An arginine on one of the target's helices is the most distinctive residue of this site: in the starting complex, a tryptophan, a phenylalanine, a leucine and a glutamate from the binder all gather around it. Next to it lies a patch of aliphatic side chains with acidic residues at its edges. The target is a DUF3572 domain-containing protein from Parvibaculaceae, possibly just one domain of it, and the binder is a helical minibinder of 66 residues. All structures here are computed models, and every outcome is predicted from them rather than measured.

Target sequence: MNSEDAQILALHALTFLLEDSQRIEGFLRMTGIEPHDLRQMVAEKHGQAAILDYLLGNETLLLAFTAEEGCHDQDPALARKALGGRAMTQDWTSA

Starting binder: NKMSKELIKYEVATWFILFIAQGADKEAKKEFIEFVKENLDDEEVEEVEEMIREKIEKYEKKKKKQ

Predicted complex (target, then binder):
Amino acid sequence: MNSEDAQILALHALTFLLEDSQRIEGFLRMTGIEPHDLRQMVAEKHGQAAILDYLLGNETLLLAFTAEEGCHDQDPALARKALGGRAMTQDWTSA
Amino acid sequence: NKMSKELIKYEVATWFILFIAQGADKEAKKEFIEFVKENLDDEEVEEVEEMIREKIEKYEKKKKKQ
């Protein structure tokens, strides 16, 4: 999976979360992202990675997403890998 | 760096859905409109609106049930 396809999948994942207010509220609460910052995160790989990390940590949502998207169960994990790094904490340790 | 047109369309679609679900102030809407005008023509905007139409309808149905 190339980087562009991974970014597109992450954007689809955000729209999946936005379809249900409880989904998006849970995401915002877990990540600490403020609603105002969602717009900027759409355009940035670290925000896209955070969306995928959230799904990867929530098996029920992950499988619901892949079923609705019509992709393989492994595709969110592959997309996360293609985006590189870890979303929040690895920037400090990889230097 | 140049983003592909397809990726830009998905970003715009996501911004539309985000504004519908979360709301947006005038500054956020203005910034979005400027981004769209710099990157997409009117036909491409119509394509994006069609892409999200089904999701908007689904979202509105879920709001009524709540």
């Amino acid at each position: 999976m190339n980087s562009e396809d991974a970014q597109i999948l992450a954007l689809h994942a955000l729209t999946f979360l936005l379809e249900d207010s409880q989904r998006i509220e849970g995401f915002l609460r877990m990540t600490g992202i403020e609603p105002h910052d969602l717009r900027q995160m759409v355009a940035e790989k670290h925000g896209q990675a955070a969306i995928l990390d959230y799904l990867l940590g929530n098996e029920t949502l992950l499988l619901a997403f892949t079923a609705e998207e019509g992709c393989h169960d492994q595709d969110p994990a592959l997309a996360r890998k293609a985006l590189g790094g870890r979303a929040m904490t690895q920037d400090w340790t990889s230097a | 760096n140049k983003m592909s047109k397809e990726l830009i369309k998905y970003e715009v679609a996501t911004w539309f859905i985000l504004f519908i679900a979360q709301g947006a102030d005038k500054e956020a809407k203005k910034e979005f409109i400027e981004f769209v005008k710099e990157n997409l023509d009117d036909e491409e905007v119509e394509e994006v609106e069609e892409m999200i139409r089904e999701k908007i309808e689904k979202y509105e149905k879920k709001k009524k049930k709540q």

## Round 1: K55->A

Replacing binder K55 with alanine makes predicted binding much weaker. In the starting design, this helix 3 lysine rests against target T15 and forms a salt bridge with target E19. The variant cannot be placed reliably on the target, so there are no new contacts to compare. Plausibly, a methyl group leaves this acidic edge short of a polar partner. The starting design remains the running best.

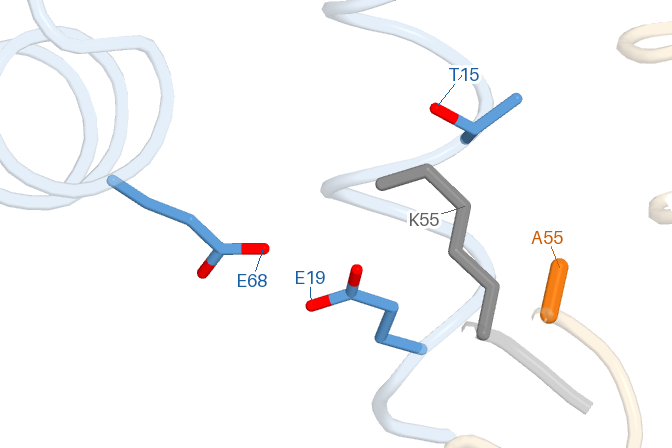
Binder K55->A is overlaid on the earlier pose, with the old side chain in gray, the new one in orange and target T15, E19 and E68 in blue. Each close-up shows one of several predicted models, with close polar atoms joined by dashes; the text goes by what most predictions agree on, which may be fewer bonds.

## Round 2: Y10->F/L18->A

The pair Y10->F/L18->A, both in binder helix 1, is predicted to be severely damaging and is dropped. Binder Y10 lies against target I8 and H12, while binder L18 sits among target L18, L38 and R39. The variant has no trustworthy bound position. Stripping a leucine from a hydrophobic patch looks costly, but the tyrosine hydroxyl goes at the same time, so neither loss can be blamed alone.

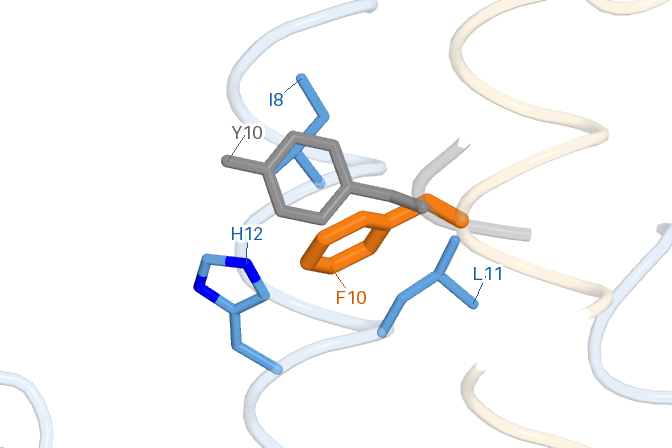
Binder Y10->F is shown beside target I8, L11 and H12.

## Round 3: E11->S/K55->N

With E11->S/K55->N, the design is far less likely to bind, by the model, and the running best stands. Binder E11 in helix 1 touches target L11 and V42, presumably through its methylene groups, and binder K55 pairs with target E19. Both replacements shorten the side chain and remove a charge. The model settles on no convincing complex, leaving it unclear which matters more.

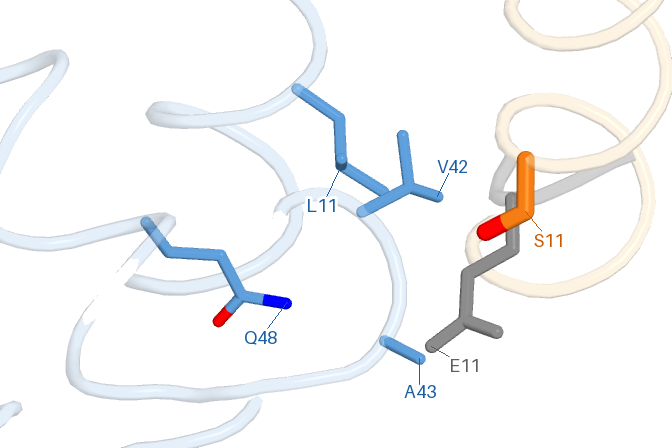
Target L11, V42, A43 and Q48 are drawn around binder E11->S.

## Round 4: E11->L/I17->M

The predicted effect of E11->L/I17->M is positive, and both helix 1 replacements enter the running best. The new binder leucine keeps the glutamate's contacts with target L11 and V42 and adds target A43. A nonpolar side chain probably suits that surface better than a carboxylate, which is costly to take out of water.

Binder M17 only grazes target T15 and L18, where the isoleucine sits closely. Elsewhere, binder K62 gains a salt bridge to target E68, while binder T14 and W15 lose some packing. The contacts make the leucine the more appealing explanation, though this round does not separate the two.

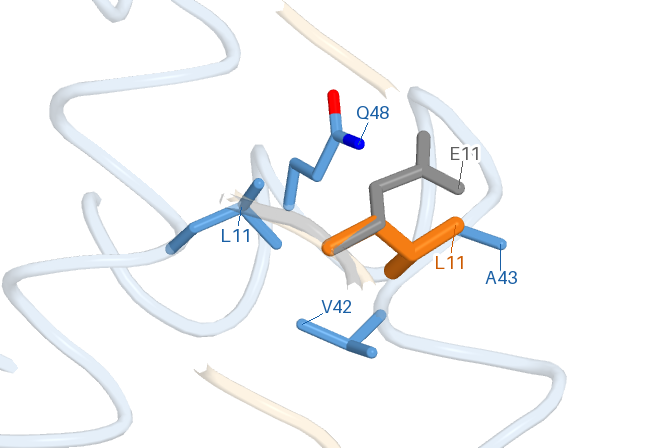
Binder E11->L appears with target L11, V42, A43 and Q48.

## Round 5: L7->Q

Predicted binding is far weaker after L7->Q, so the leucine stays. Binder L7, early in helix 1, leans on target Q7. Glutamine hydrogen bonds to that residue and also reaches target E4 and I8, so the contacts alone do not explain the drop. One possibility is that partly burying an amide costs more than the new hydrogen bond returns.

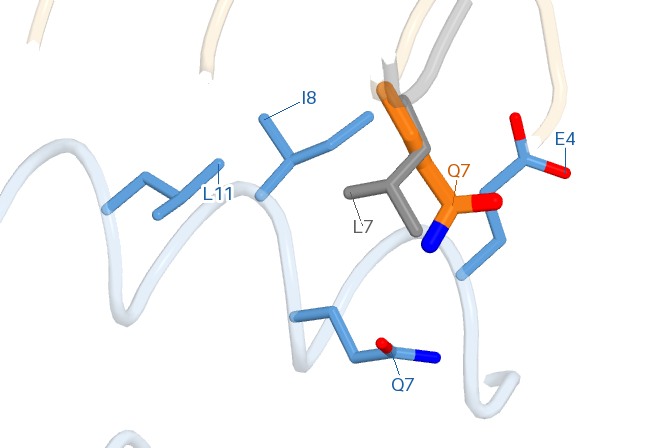
Binder L7->Q is seen against target E4, Q7, I8 and L11.

## Round 6: K62->N

The single replacement K62->N is predicted to be advantageous and is carried forward. By now this helix 3 lysine forms salt bridges with target E19 and E68, but it also sits close to the positive charge of target R23. Asparagine gives up the bridges and hydrogen bonds to the backbone of target E19. Binder T14 regains contact with target T15, and binder M17 settles against target L18 and E19.

A reasonable inference is that, among these mixed charges, a compact neutral amide avoids repulsion while still holding on.

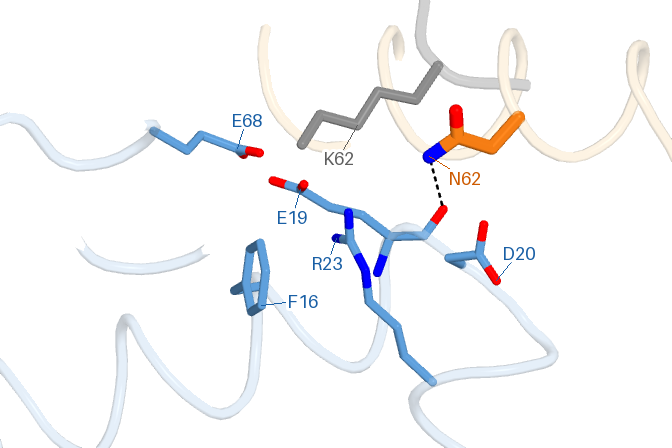
Target F16, E19, D20, R23 and E68 are shown near binder K62->N.

## Round 7: D25->L/N62->F

Combining D25->L/N62->F has a strongly negative predicted effect, and neither is kept. Binder D25, in a loop, only brushes target H36, whereas binder N62 holds the backbone of target E19. No dependable complex emerges for the variant. A phenylalanine side chain cannot make that hydrogen bond, and leucine might disturb the loop, so either could be responsible.

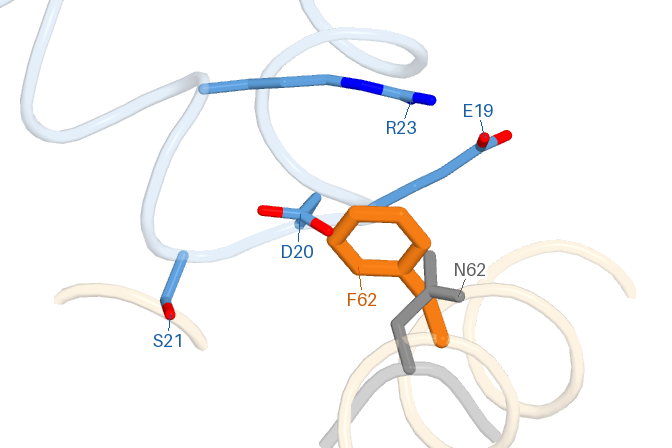
Binder N62->F is superimposed on the earlier pose, near target E19, D20, S21 and R23.

## Round 8: Y10->Q/L18->I

Y10->Q/L18->I makes the design more likely to bind, by the model, and gives a new running best. Binder Q10 retains the tyrosine's packing against target I8 and H12 and adds a hydrogen bond to the histidine. Binder I18 still meets target L18, L38 and R39, and now reaches target L14 too.

Both changes make chemical sense: an amide can pair with an imidazole, and isoleucine presents the same nonpolar bulk as leucine in a different shape. Together they apparently outweigh some lost contacts with target T15 and E19.

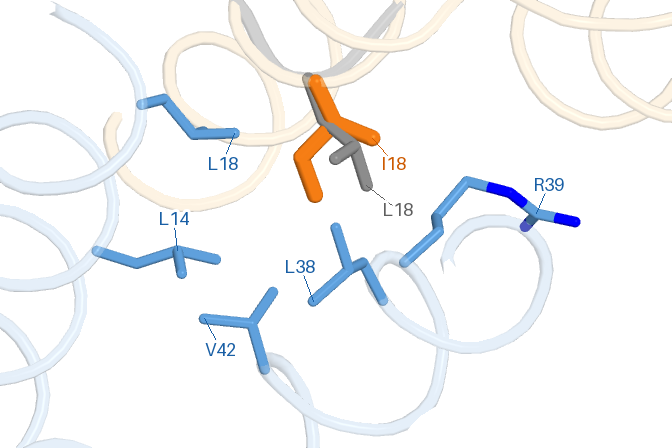
Binder L18->I is drawn among target L14, L18, L38, R39 and V42.

## Round 9: K55->S/K58->R

Predicted binding is stronger with K55->S/K58->R, and both helix 3 replacements join the running best. At this stage binder K55 only rests on target T15, without its original salt bridge. Serine instead hydrogen bonds to target E19. Binder K58 touches target E19 and E68 but forms a salt bridge only with the latter, whereas arginine's broad guanidinium group bridges both.

Binder L11 loses contact with target L11, as does binder M17 with target T15. Position 55 evidently need not be lysine in this setting, perhaps because target E19 now has other polar partners. The gain belongs to the pair.

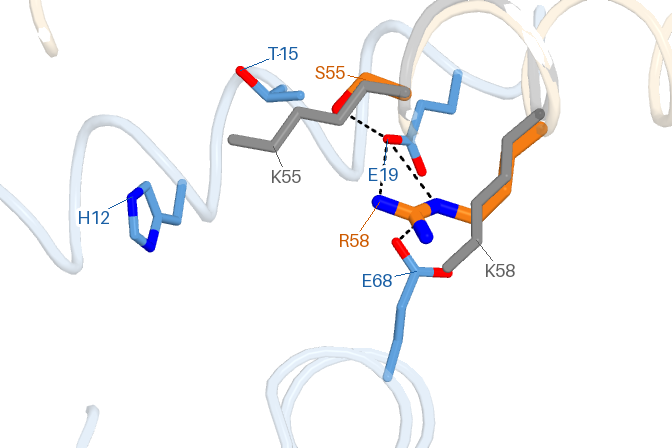
Binder K58->R and K55->S are shown with target H12, T15, E19 and E68.

## Round 10: S4->E/I18->L

S4->E/I18->L is predicted to be damaging, leaving the running best unchanged. Binder S4, in the loop before helix 1, hydrogen bonds to target E4. A glutamate there hardly touches that residue, as might be expected of two negative charges. Returning binder position 18 to leucine loses the contact with target L14. This agrees with round 8 in suggesting a preference for isoleucine, although neither round tests it alone.

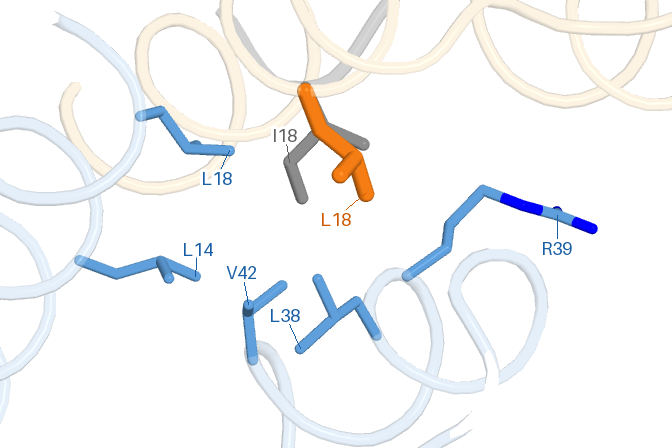
Target L14, L18, L38, R39 and V42 surround binder I18->L.

## Round 11: S4->M/Y59->N

After S4->M/Y59->N, the design is much less likely to bind, by the model, and the pair is discarded. Methionine lacks the hydroxyl that binder S4 can offer target E4, and asparagine lacks the broad ring that binder Y59, in helix 3, lays against target E19. The variant's placement is too uncertain to show what is actually lost.

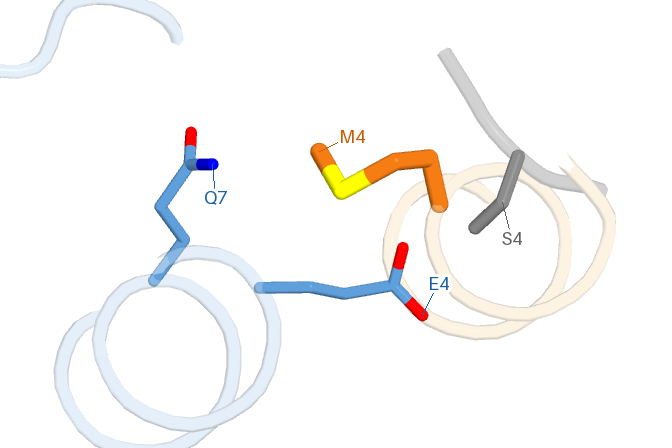
Binder S4->M is laid over the earlier pose beside target E4 and Q7.

## Round 12: W15->Q

The replacement W15->Q is predicted to be tolerated, with no clear gain, so the running best keeps tryptophan. Binder W15 in helix 1 lies along target R39 and hydrogen bonds to its backbone. Glutamine does both as well, and neighboring binder residues pick up contacts with target E4 and L11. This suggests that reach and a hydrogen bond donor matter more here than an aromatic ring.

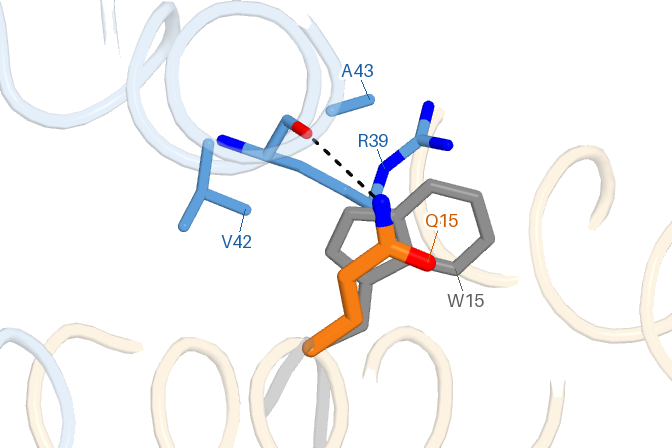
Binder W15->Q appears next to target R39, V42 and A43.

## Round 13: L11->A

Making the binder replacement L11->A gives weaker predicted binding, and leucine is retained. The leucine covers target V42 and A43, while alanine only skims target L11 and V42. Binder T14 also loses its contact with target L11, and binder I18 its contact with target L14. As a lone replacement, this is direct support for nonpolar bulk at binder position 11, consistent with rounds 3 and 4.

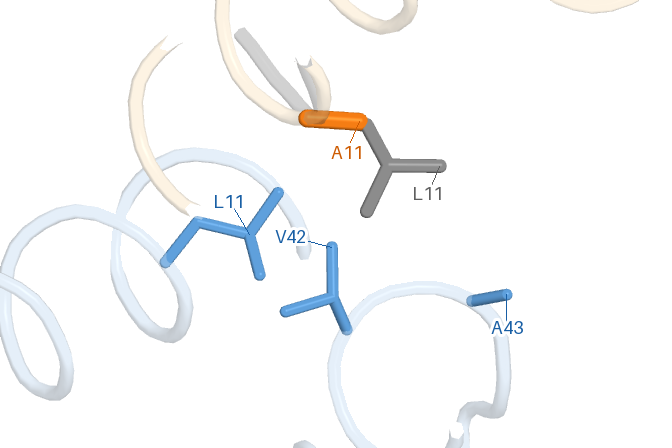
Binder L11->A is shown facing target L11, V42 and A43.

## Round 14: Q10->N/F19->L

Q10->N/F19->L leaves predicted binding about the same and is not adopted. The shorter amide at binder position 10 still touches target I8 and hydrogen bonds to target H12. Binder F19 in helix 1 rests against target R39, whereas leucine finds no lasting contact. Unless the two effects cancel, the phenylalanine ring seems dispensable here, and either amide can serve the histidine.

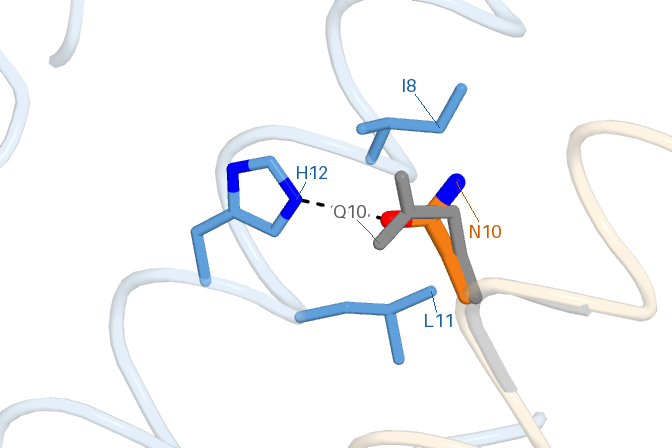
Target I8, L11 and H12 are drawn beside binder Q10->N.

## Round 15: A28->L/Y59->E

For A28->L/Y59->E the predicted effect is negative, and the running best holds. Binder position 28, in helix 2, scarcely reaches target R39 with either side chain. Binder E59 stays against target E19, as the tyrosine does, but now puts one acid beside another. Binder I18 loses its packing against target L18 and R39, and binder A21 loses target L18. Charge repulsion could be shifting the binder, though the added bulk at position 28 might also contribute.

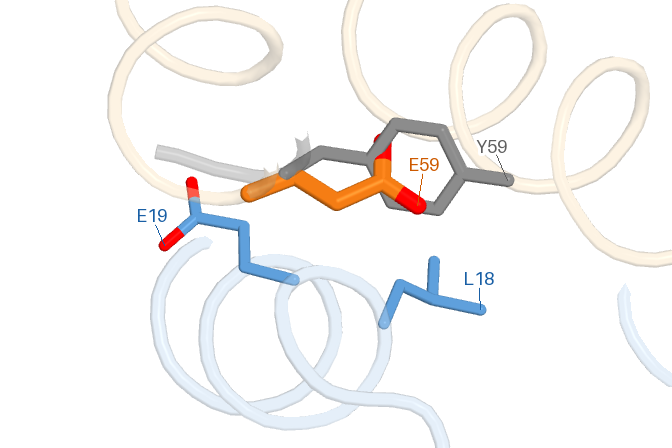
Binder Y59->E is pictured with target L18 and E19.

## Round 16: S4->R/Q66->K

S4->R/Q66->K is predicted to be highly damaging and is set aside. These loop residues lie at opposite ends of the binder chain, with S4 hydrogen bonded to target E4 and Q66 to target S21. Arginine might look like a natural partner for a glutamate, yet the model finds no reliable binding arrangement. The long, charged side chains may fail to preserve those hydrogen bonds, but no contacts are available to confirm it.

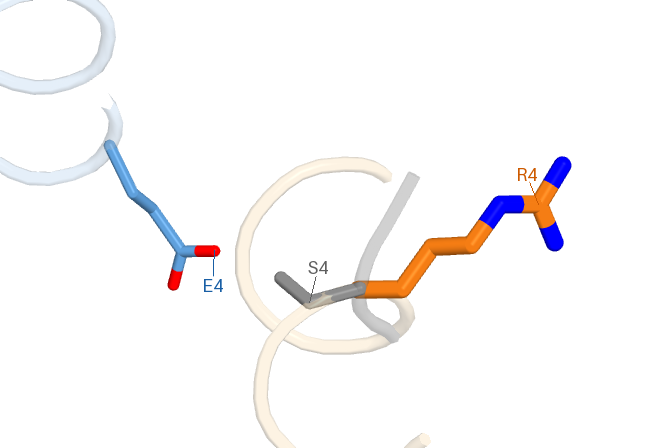
Binder S4->R is placed on the earlier pose next to target E4.

## Round 17: W15->A/F19->H

With W15->A/F19->H, predicted binding is much weaker, so neither replacement is kept. Both original binder residues lie against target R39. Alanine loses the packing and the backbone hydrogen bond, and histidine makes only glancing contact. Rounds 12 and 14 each leave at least one of these positions engaged with the arginine, so giving up both is a plausible cause, although the alanine alone could be enough.

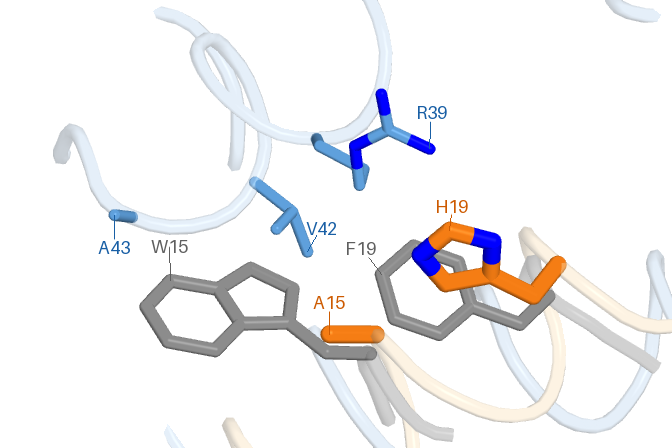
Binder W15->A and F19->H are shown with target R39, V42 and A43.

## The resulting design

The overall best is the design from round 9, which is far more likely to bind than the start, by the model. It carries Y10->Q/E11->L/I17->M/L18->I/K55->S/K58->R/K62->N.

Final binder: NKMSKELIKQLVATWFMIFIAQGADKEAKKEFIEFVKENLDDEEVEEVEEMIRESIERYEKNKKKQ

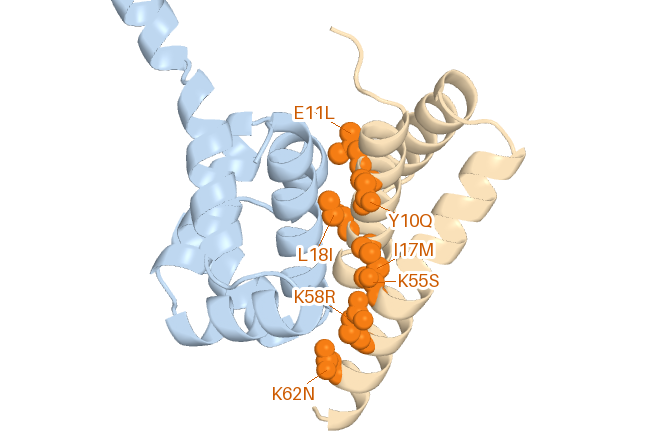
The whole final complex shows the target in pale blue and the binder in pale orange, with side chains that differ from the start as orange spheres.

The predictions favor a binder whose helix 1 brings substantial aliphatic side chains to the target: leucine at 7 against target Q7, leucine at 11 over target V42 and A43, and probably isoleucine at 18 among target L14, L18 and L38. Binder T14 and A21 fill out this face, although neither is varied. An amide at binder position 10 suits target H12. Target R39 is served by tryptophan or glutamine at 15, each able to pack and reach its backbone, alongside an untested salt bridge from binder E31.

On helix 3, the predictions favor polar partners for target E19 and E68: serine at 55 together with arginine at 58, and a neutral asparagine at 62 near target R23. Binder Y59, S4 and Q66 are worth keeping, though the evidence comes only from paired replacements.

The clearest things to avoid, by the model, are glutamine at binder position 7 and alanine at 11 or 55. Paired replacements also argue against alanine at 15 or 18, a bulky ring at 62, and acidic side chains facing target E4 or E19.